Student: How does a small protein grip a surface where arginines and acidic side chains crowd around a few nonpolar ones? That is the problem at this site on thiazole synthase.

The target sequence: MSNAADKLVIAGREFSSRLMVGTGKYASNEQMIKALEVSGAEIITVAVRRVNLADRGKGCLLDFIDPKKYTLLPNTAGCYTADDAVRTCRLAREAGMSDLVKLEVLGDEKTLFPDNEELLKAAKILVKEGFTVLPYTSDDPIVCKKLEDIGCAAVMPLGAPIGSGLGIRNPYNILIIKETVKVPVIVDAGVGTASDAAIAMELGIDGVLMNTGIAGARDPIAMAEAMNMAVRAGRLAYLAGRIPKKLYATASSPIEGMIG

The starting 80-residue minibinder: GFREFFEAILLWNYVVDEEDGVYAFMVVDYDSKDAPNPRFIVDFDDDDDRRLGSFTFLASEADDEEDAKRLLRRRYEEIR

Backbone model:
């Protein structure tokens, strides 16, 4: 069950890891790369606004990321309108970064919550233009279904505010989303420690994306390894199926009546 | 010139305040990218992607990369 046959599939692309990681907030690019390696992640988000292609070959972020080892997922963090996000995606693709995009259209600078109307507008444009769109959205099943109907390759509902470390604030909404859509469900934002990641995966979602929960830890390398283990453990536990919760004890299986 | 520099990269960022973690993100206005004098959109964001301010300028307003950096620093000081 947790072997080579249990792959994450996004738009026909197969991945062994269900952990996606961002690249921001590390003390150095060397620390970032080591964290990526121990995380086991195969999909790495990069904020287009944080990449400077003029610095290629001079120690920029992309110089540290092996494109044969990692699948790059550029994101539109910092975009507050559909037009900004679409412009950013078109330029990133023209610059050769990717046709894959993690689409973010922010509605509020304090919470960084998505503006779902602008998000839907941008998603429709980008899907029509041939992008593979993974939208950062609210934990709202209605919006998630609309994004799927537009043709997004996944949905990425928030677990809690970006960088908050609060864990999954409404697991029931996430469960409803998983039952509502057929595309992969990747919980994005809110994971602060290993138990948050494991709990999220036990809900039956397809993956978890995080950045600050690793990069902002006191020891990011140790946290990256912990998150790797937690995502795998949560997936295995989900597939194994936990026992029903009960208020009263169930005796261990007695061997009464056995001859011996 | 600056236009020739920008055409090589399409998008660009520049740290305007290392102490407070503020950077300028510059992108060409897509509708103008093939025009003789394209427009650039500049956002000033902190390290948490919070928008501190924005402005636009035309390619003709900067002679080269260093002149563009001076323009960005001046505009940042005006909003700080």
């Amino acid at each position: 069950m947790s072997n080579a046959a249990d792959k994450l599939v996004i738009a026909g692309r197969e991945f062994s890891s269900r952990l996606m990681v961002g690249t921001g907030k590390y003390a150095s690019n060397e620390q970032m790369i080591k964290a990526l390696e121990v995380s086991g992640a195969e999909i790495i988000t990069v904020a287009v606004r944080r990449v400077n292609l003029a610095d290629r070959g001079k120690g920029c972020l992309l110089d540290f990321i092996d494109p044969k080892k990692y699948t790059l997922l550029p994101n539109t963090a910092g975009c507050y309108t559909a037009d900004d996000a679409v412009r950013t995606c078109r330029l990133a693709r023209e610059a050769g970064m990717s046709d894959l995009v993690k689409l973010e259209v922010l509605g509020d600078e304090k919470t960084l919550f998505p503006d779902n109307e602008e998000l839907l507008k941008a998603a429709k444009i980008l899907v029509k233009e041939g992008f593979t769109v993974l939208p950062y959205t609210s934990d709202d099943p209605i919006v998630c279904k609309k994004l799927e109907d537009i043709g997004c390759a996944a949905v990425m509902p928030l677990g809690a505010p970006i960088g908050s470390g609060l864990g999954i604030r409404n697991p029931y909404n996430i469960l409803i989303i998983k039952e509502t859509v057929k595309v992969p469900v990747i919980v994005d934002a809110g994971v602060g420690t290993a138990s948050d990641a494991a709990i999220a995966m036990e809900l039956g979602i397809d993956g978890v994306l995080m950045n600050t929960g690793i990069a902002g830890a006191r020891d990011p390398i140790a946290m990256a390894e912990a998150m790797n283990m937690a995502v795998r453990a949560g997936r295995l536990a989900y597939l194994a199926g936990r026992i029903p919760k009960k208020l009263y004890a169930t005796a261990s299986s007695p061997i009464e009546g056995m001859i011996g | 010139g600056f236009r020739e520099f920008f055409e090589a990269i399409l998008l660009w960022n520049y740290v305007v305040d290392e102490e407070d973690g503020v950077y300028a993100f510059m992108v060409v206005d897509y509708d103008s990218k093939d025009a003789p004098n394209p427009r650039f959109i500049v956002d000033f964001d902190d390290d948490d992607d919070r928008r501190l301010g924005s402005f636009t300028f035309l390619a003709s307003e900067a002679d080269d990369e260093e002149d563009a950096k001076r323009l960005l620093r001046r505009r940042y000081e005006e909003i700080r």

Tutor: In general, it has to bury nonpolar surface while finding partners for nearby charges. Structures and outcomes here are computed rather than measured, with each effect drawn from a comparison of predicted interfaces. Every candidate is built on, and compared with, the baseline, meaning the best design so far. The starting design has no reliable placement on the target.

Student: What do the binder swaps F5D, in the first helix, and L11F, in the first strand, do together?

Tutor: Predicted binding is essentially unchanged. One trades a ring for a charge and the other enlarges a nonpolar side chain, but the placement stays uncertain. The baseline stands.

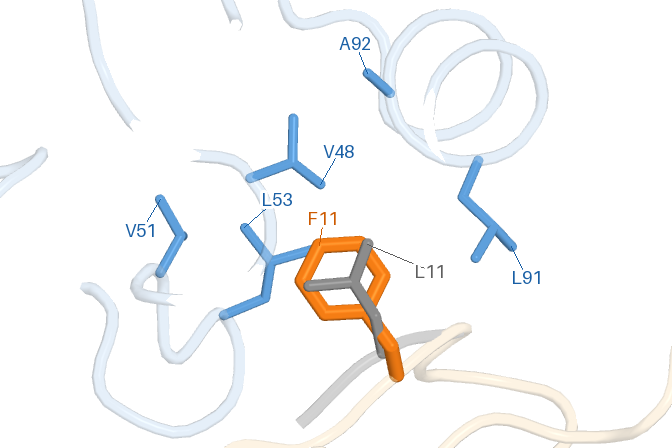
Close-up of L11F near target Val48, Leu53 and Leu91, with the old side chain gray, the new one orange and target residues blue. Dashes in these pictures mark polar contacts in a single prediction; the text counts only contacts that most of the models share.

Student: And L11D with the loop swap Y30F?

Tutor: Predicted affinity stays about level. Adding a carboxylate and removing a hydroxyl still yields no trustworthy pose, so neither is kept.

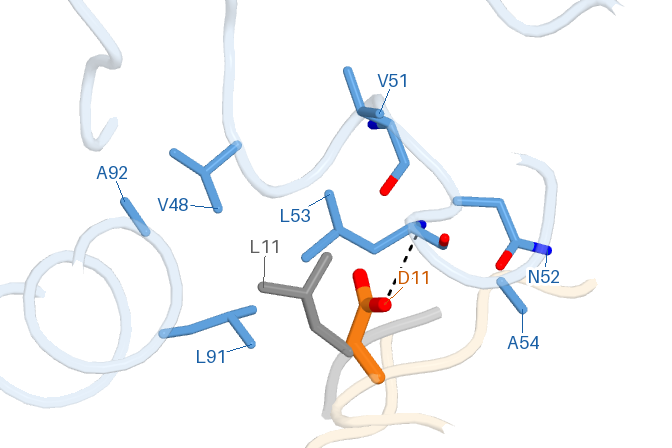
Close-up of L11D with target Val48, Leu53 and Leu91.

Student: What about F25R, in the second strand?

Tutor: It is disfavored by the calculation. An aromatic ring gives way to a flexible cation, though with neither version reliably docked, contacts cannot say why that hurts.

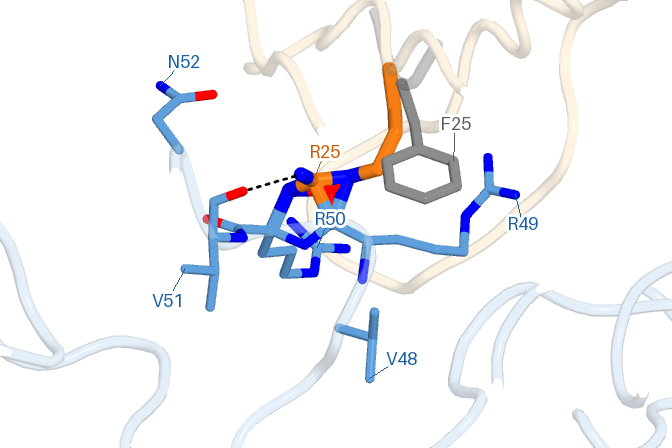
Close-up of F25R with target Val48, Arg49 and Arg50.

Student: Suppose two loop aspartates change, through D29N and D47E?

Tutor: Predicted binding is much the same. One charge is neutralized and another extended, the pose remains unsettled, and the baseline holds.

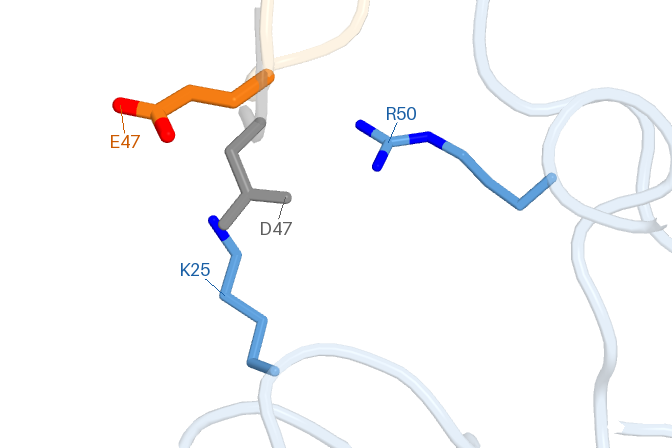
Close-up of D47E with target Lys25 and Arg50.

Student: And D47E paired with F25E?

Tutor: Predicted affinity decreases, again without a dependable pose. D47E was also in the previous, neutral pair, so suspicion falls on F25E. Binder position 25 may dislike charge of either sign.

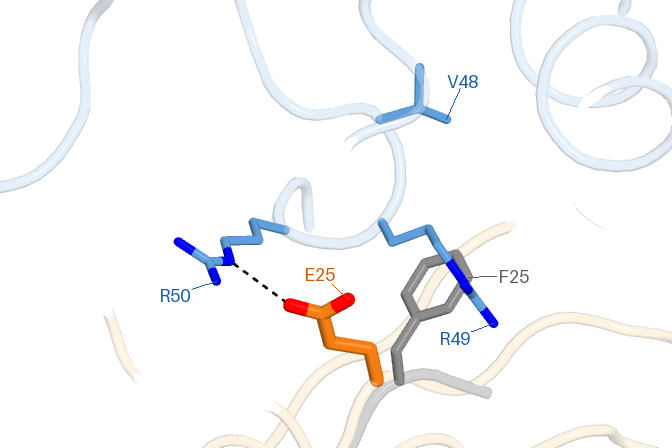
Close-up of F25E with target Val48, Arg49 and Arg50.

Student: What happens with E4R, in the first helix, and V28L, in the second strand?

Tutor: This pair is expected to enhance affinity, and it becomes the baseline. The binder now has a defined pose, yet neither new side chain touches the target consistently. The charge reversal or the larger leucine might act through the binder's own fold, but the contacts don't tell us.

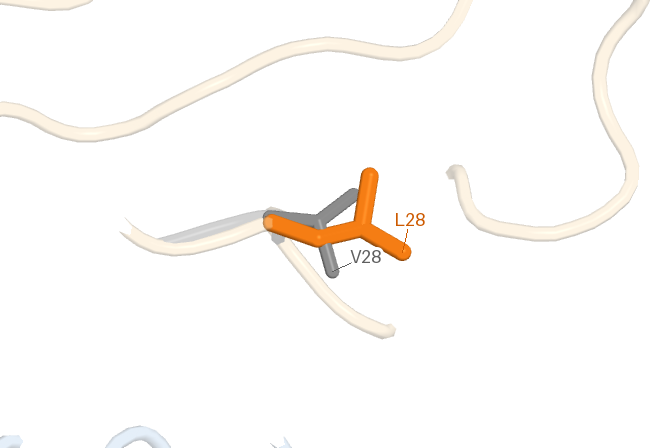
Close-up of V28L, with the old binder laid onto the new pose and no target residue near enough to draw.

Student: From there, what about the loop swaps Y30F and R51N?

Tutor: Predicted binding is weaker, and the pose becomes unreliable. In the baseline, binder Tyr30 rests against target Arg90, while binder Arg51 forms a salt bridge with target Asp84 despite lying near the like charge of target Arg49. Losing that bridge or the tyrosine hydroxyl could be responsible.

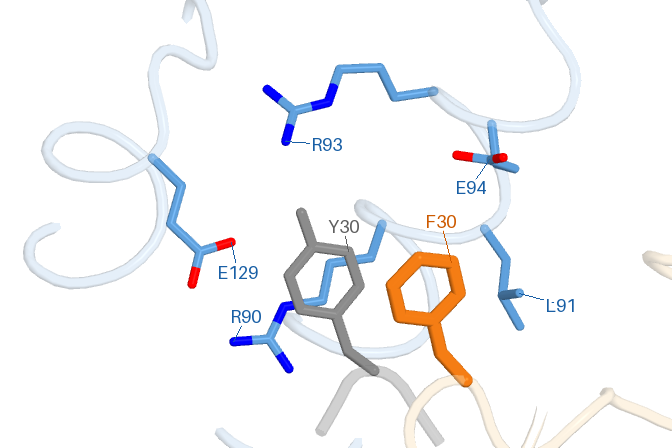
Close-up of Y30F with target Arg90, Leu91 and Glu94.

Student: How does F25L fare on its own?

Tutor: Predicted affinity falls, and the docking loses definition. Binder Phe25 lies against target Val48, Arg49 and Leu91. Leucine is also nonpolar, so I infer that the ring's size and flat shape matter too.

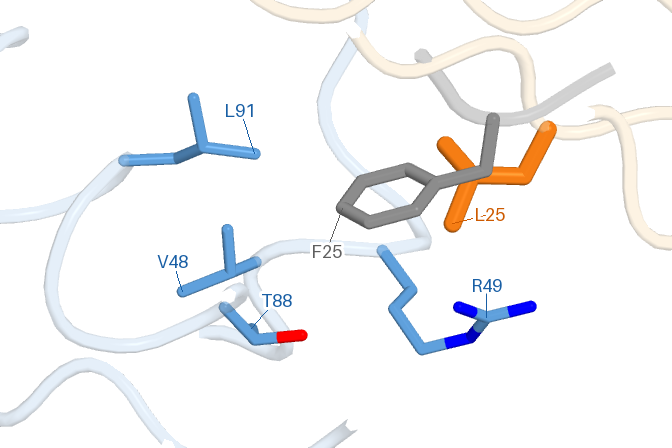
Close-up of F25L with target Val48, Arg49, Thr88 and Leu91.

Student: What of W12R and M26I, in the first and second strands?

Tutor: The calculation disfavors them. Binder Trp12 covers a greasy patch of target Val48, Val51, Leu53, Leu91, Ala95 and Met97, whereas binder Met26 only grazes Leu91. No clear pose survives. A charge on that patch is the likelier problem, though the swaps aren't separated.

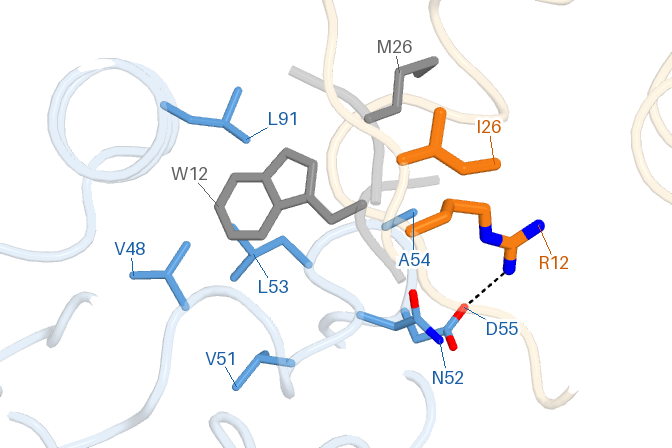
Close-up of W12R and M26I with target Val48, Val51, Leu53 and Leu91.

Student: And F25Y together with Y30Q?

Tutor: Predicted binding is reduced, with the placement in doubt. Binder position 25 brings a hydroxyl to the largely nonpolar surroundings of target Val48 and Leu91, and position 30 loses the ring that leaned on target Arg90. Either could be costly.

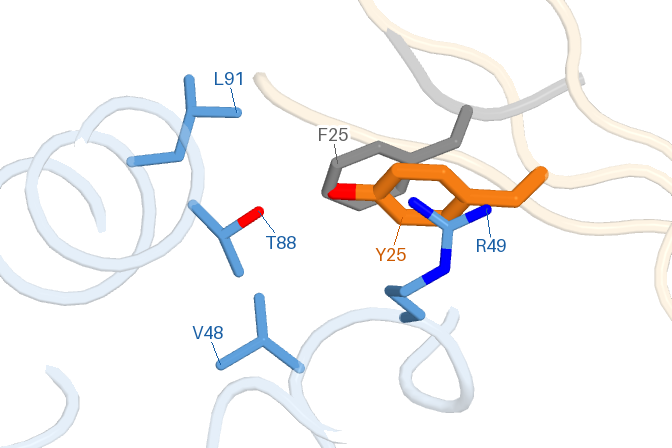
Close-up of F25Y with target Val48, Arg49, Thr88 and Leu91.

Student: What does R51A do alone?

Tutor: It is expected to reduce affinity, and no firm pose remains. Alanine removes any repulsion from target Arg49 but also the salt bridge to target Asp84. The attraction apparently counts for more.

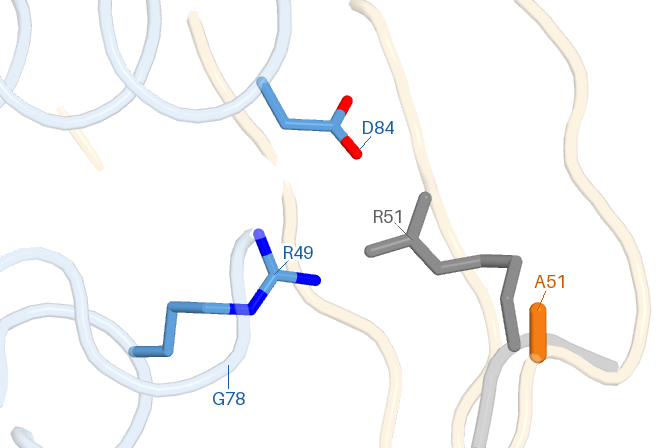
Close-up of R51A, with the variant laid onto the earlier design's pose, beside target Arg49, Gly78 and Asp84.

Student: And R51Q, which is longer and polar?

Tutor: Predicted affinity decreases here too, and the pose is again uncertain. Glutamine can donate hydrogen bonds but cannot form an ion pair with target Asp84. All the neutral replacements at binder position 51 fit a need for arginine's charge or reach.

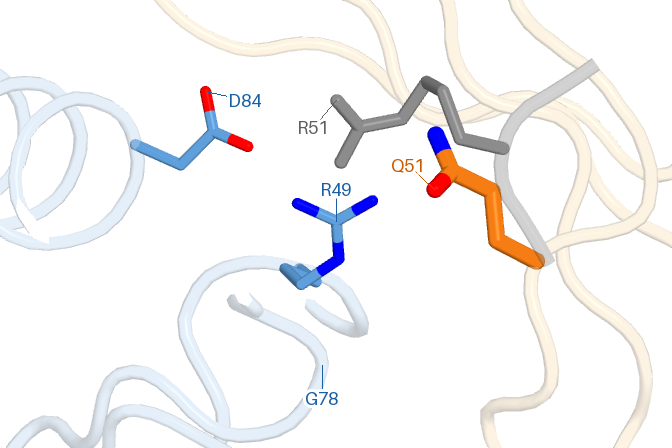
Close-up of R51Q with target Arg49, Gly78 and Asp84.

Student: What about D45Q, in the third strand, with D49R in a loop?

Tutor: Predicted binding is much stronger, making this the new baseline. Before, binder Asp45 paired with target Arg49, and binder Asp49 paired with target Arg50 while touching Gly78. Now binder Gln45 sits against target Gly78 and hydrogen-bonds to its backbone. Binder Arg49 forms a salt bridge with target Glu104, lies against Leu112, and uses its backbone to hydrogen-bond with Tyr80.

The pose also shifts. Binder Trp12 leaves target Val48, Val51 and Leu53, while binder Leu10 and Leu11 settle onto target Leu91, with Leu10 also reaching Glu94. The new arrangement seems worth more than the salt bridges surrendered, but neither swap can take sole credit.

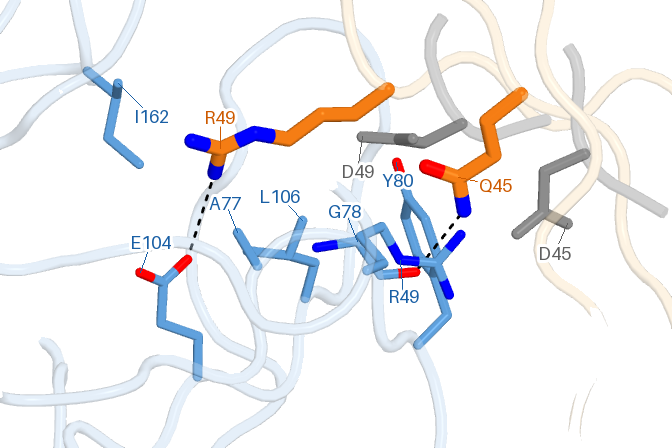
Close-up of D49R and D45Q with target Arg49, Gly78, Tyr80 and Glu104.

Student: What does the loop swap N37D do?

Tutor: Predicted affinity drops sharply, so it is discarded. Binder residue 37 makes no lasting contact with the target as either an amide or an acid, which leaves the loss unexplained.

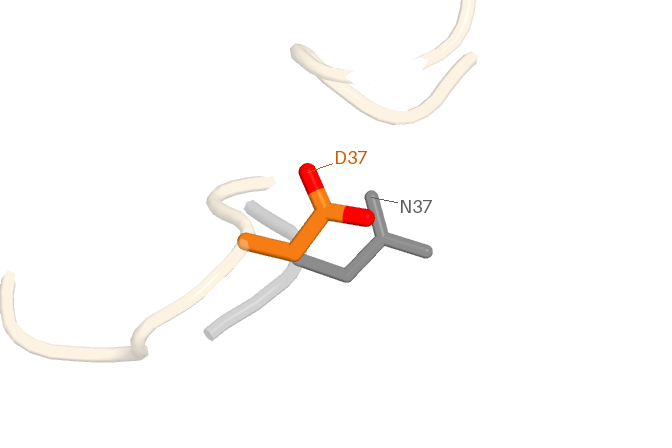
Close-up of N37D, with no target residue near enough to draw.

Student: And W12H with Y30N?

Tutor: They are strongly disfavored by the calculation. Binder Trp12 now only brushes target Asn52, and histidine actually does more, hydrogen-bonding to the backbone of target Val51 and touching Leu53 and Leu91. Binder Arg49 also reaches target Ala77. However, binder Tyr30 lay against target Glu94 and hydrogen-bonded to it, whereas asparagine just skims Arg90. Binder Leu10 and Leu11 also come off target Leu91. Those losses plausibly outweigh the gains.

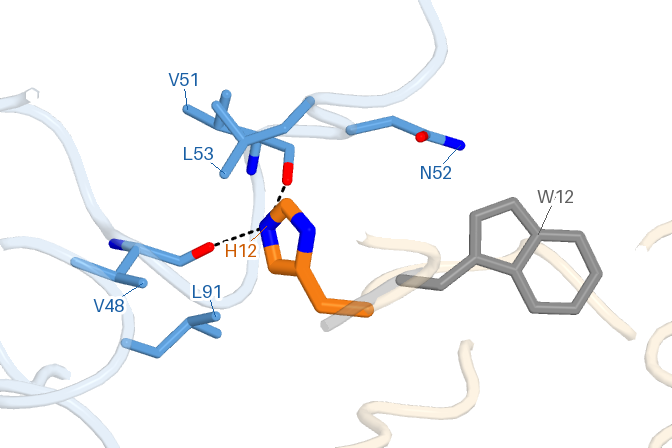
Close-up of W12H with target Val51, Asn52, Leu53 and Leu91.

Student: What about the neighboring swaps W12R and N13L?

Tutor: Predicted binding is far weaker, with no credible pose. Binder Asn13 hydrogen-bonds to target Asn52 through its backbone, which leucine could also do in principle, and binder Trp12 has little contact to lose. The pair may disturb how the strand sits, but that is conjecture.

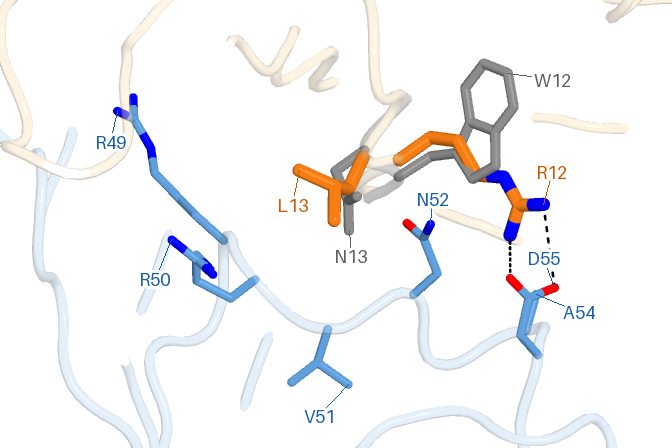
Close-up of N13L and W12R with target Arg49, Val51 and Asn52.

Student: And Y23S, in the second strand, with Q45D?

Tutor: These are expected to reduce affinity greatly, and the placement becomes unreliable. Serine is too small to replace binder Tyr23 against target Arg49 and Arg50. Aspartate is shorter than binder Gln45 and has no side-chain donor for the backbone of target Gly78. Both losses may contribute.

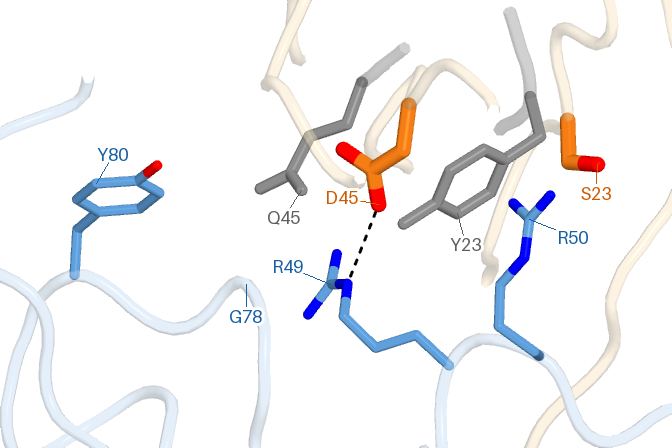
Close-up of Q45D and Y23S with target Arg49, Arg50, Gly78 and Tyr80.

Student: What does V27T do, in the second strand?

Tutor: Predicted affinity increases, and the swap is kept. Binder Val27 rested on target Leu91. Threonine has a similar branched shape, preserves that contact and adds a hydrogen bond to target Arg87. Binder Leu28 now meets Leu91 too. A hydroxyl seems to suit this border between nonpolar and charged surface.

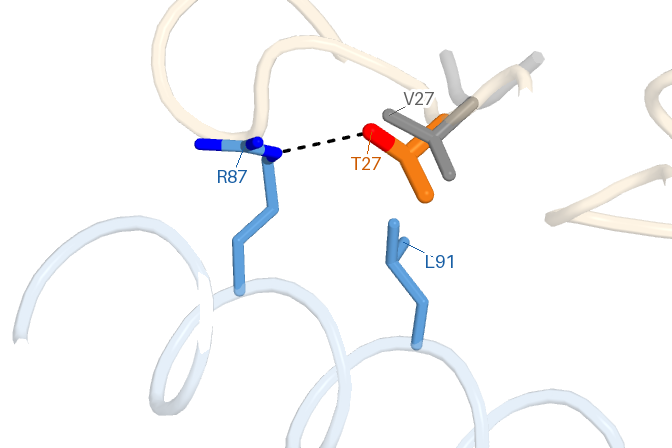
Close-up of V27T with target Arg87 and Leu91.

Student: Which design comes out best overall?

Tutor: That one, carrying E4R, V27T, V28L, D45Q and D49R. Its predicted binding is far stronger than the starting design's, and its interface is modelled with confidence.

Its sequence: GFRRFFEAILLWNYVVDEEDGVYAFMTLDYDSKDAPNPRFIVDFQDDDRRRLGSFTFLASEADDEEDAKRLLRRRYEEIR

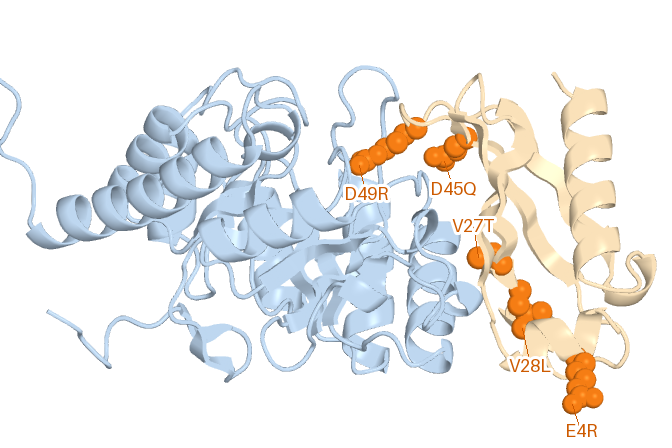
The whole final complex, with the target pale blue, the binder pale orange and side chains that differ from the start as orange spheres.

Student: So what does this target want from a binder?

Tutor: The predictions favor nonpolar cover for target Val48 and Leu91, supplied by binder Leu10, Leu11, Phe25 and Leu28, with phenylalanine preferred over every alternative tried at position 25. At the edges, binder Tyr23 lies against target Arg49 and Arg50, and binder Tyr30 bonds to target Glu94.

Around that core, they favor well-matched polar groups. Binder Thr27 hydrogen-bonds to target Arg87, and binder Gln45 to the backbone of target Gly78. Binder Arg49 and Arg51 pair with target Glu104 and Glu109 in the final pose, while binder Asp43 and Asp47 meet target Arg49 and Arg50.

The calculations argue against charge or a smaller side chain at binder position 25, a neutral residue at 51, and aspartate at 37. With less certainty, since those swaps came in pairs, they also discourage replacing binder Trp12, shrinking either tyrosine, or returning position 45 to an acid.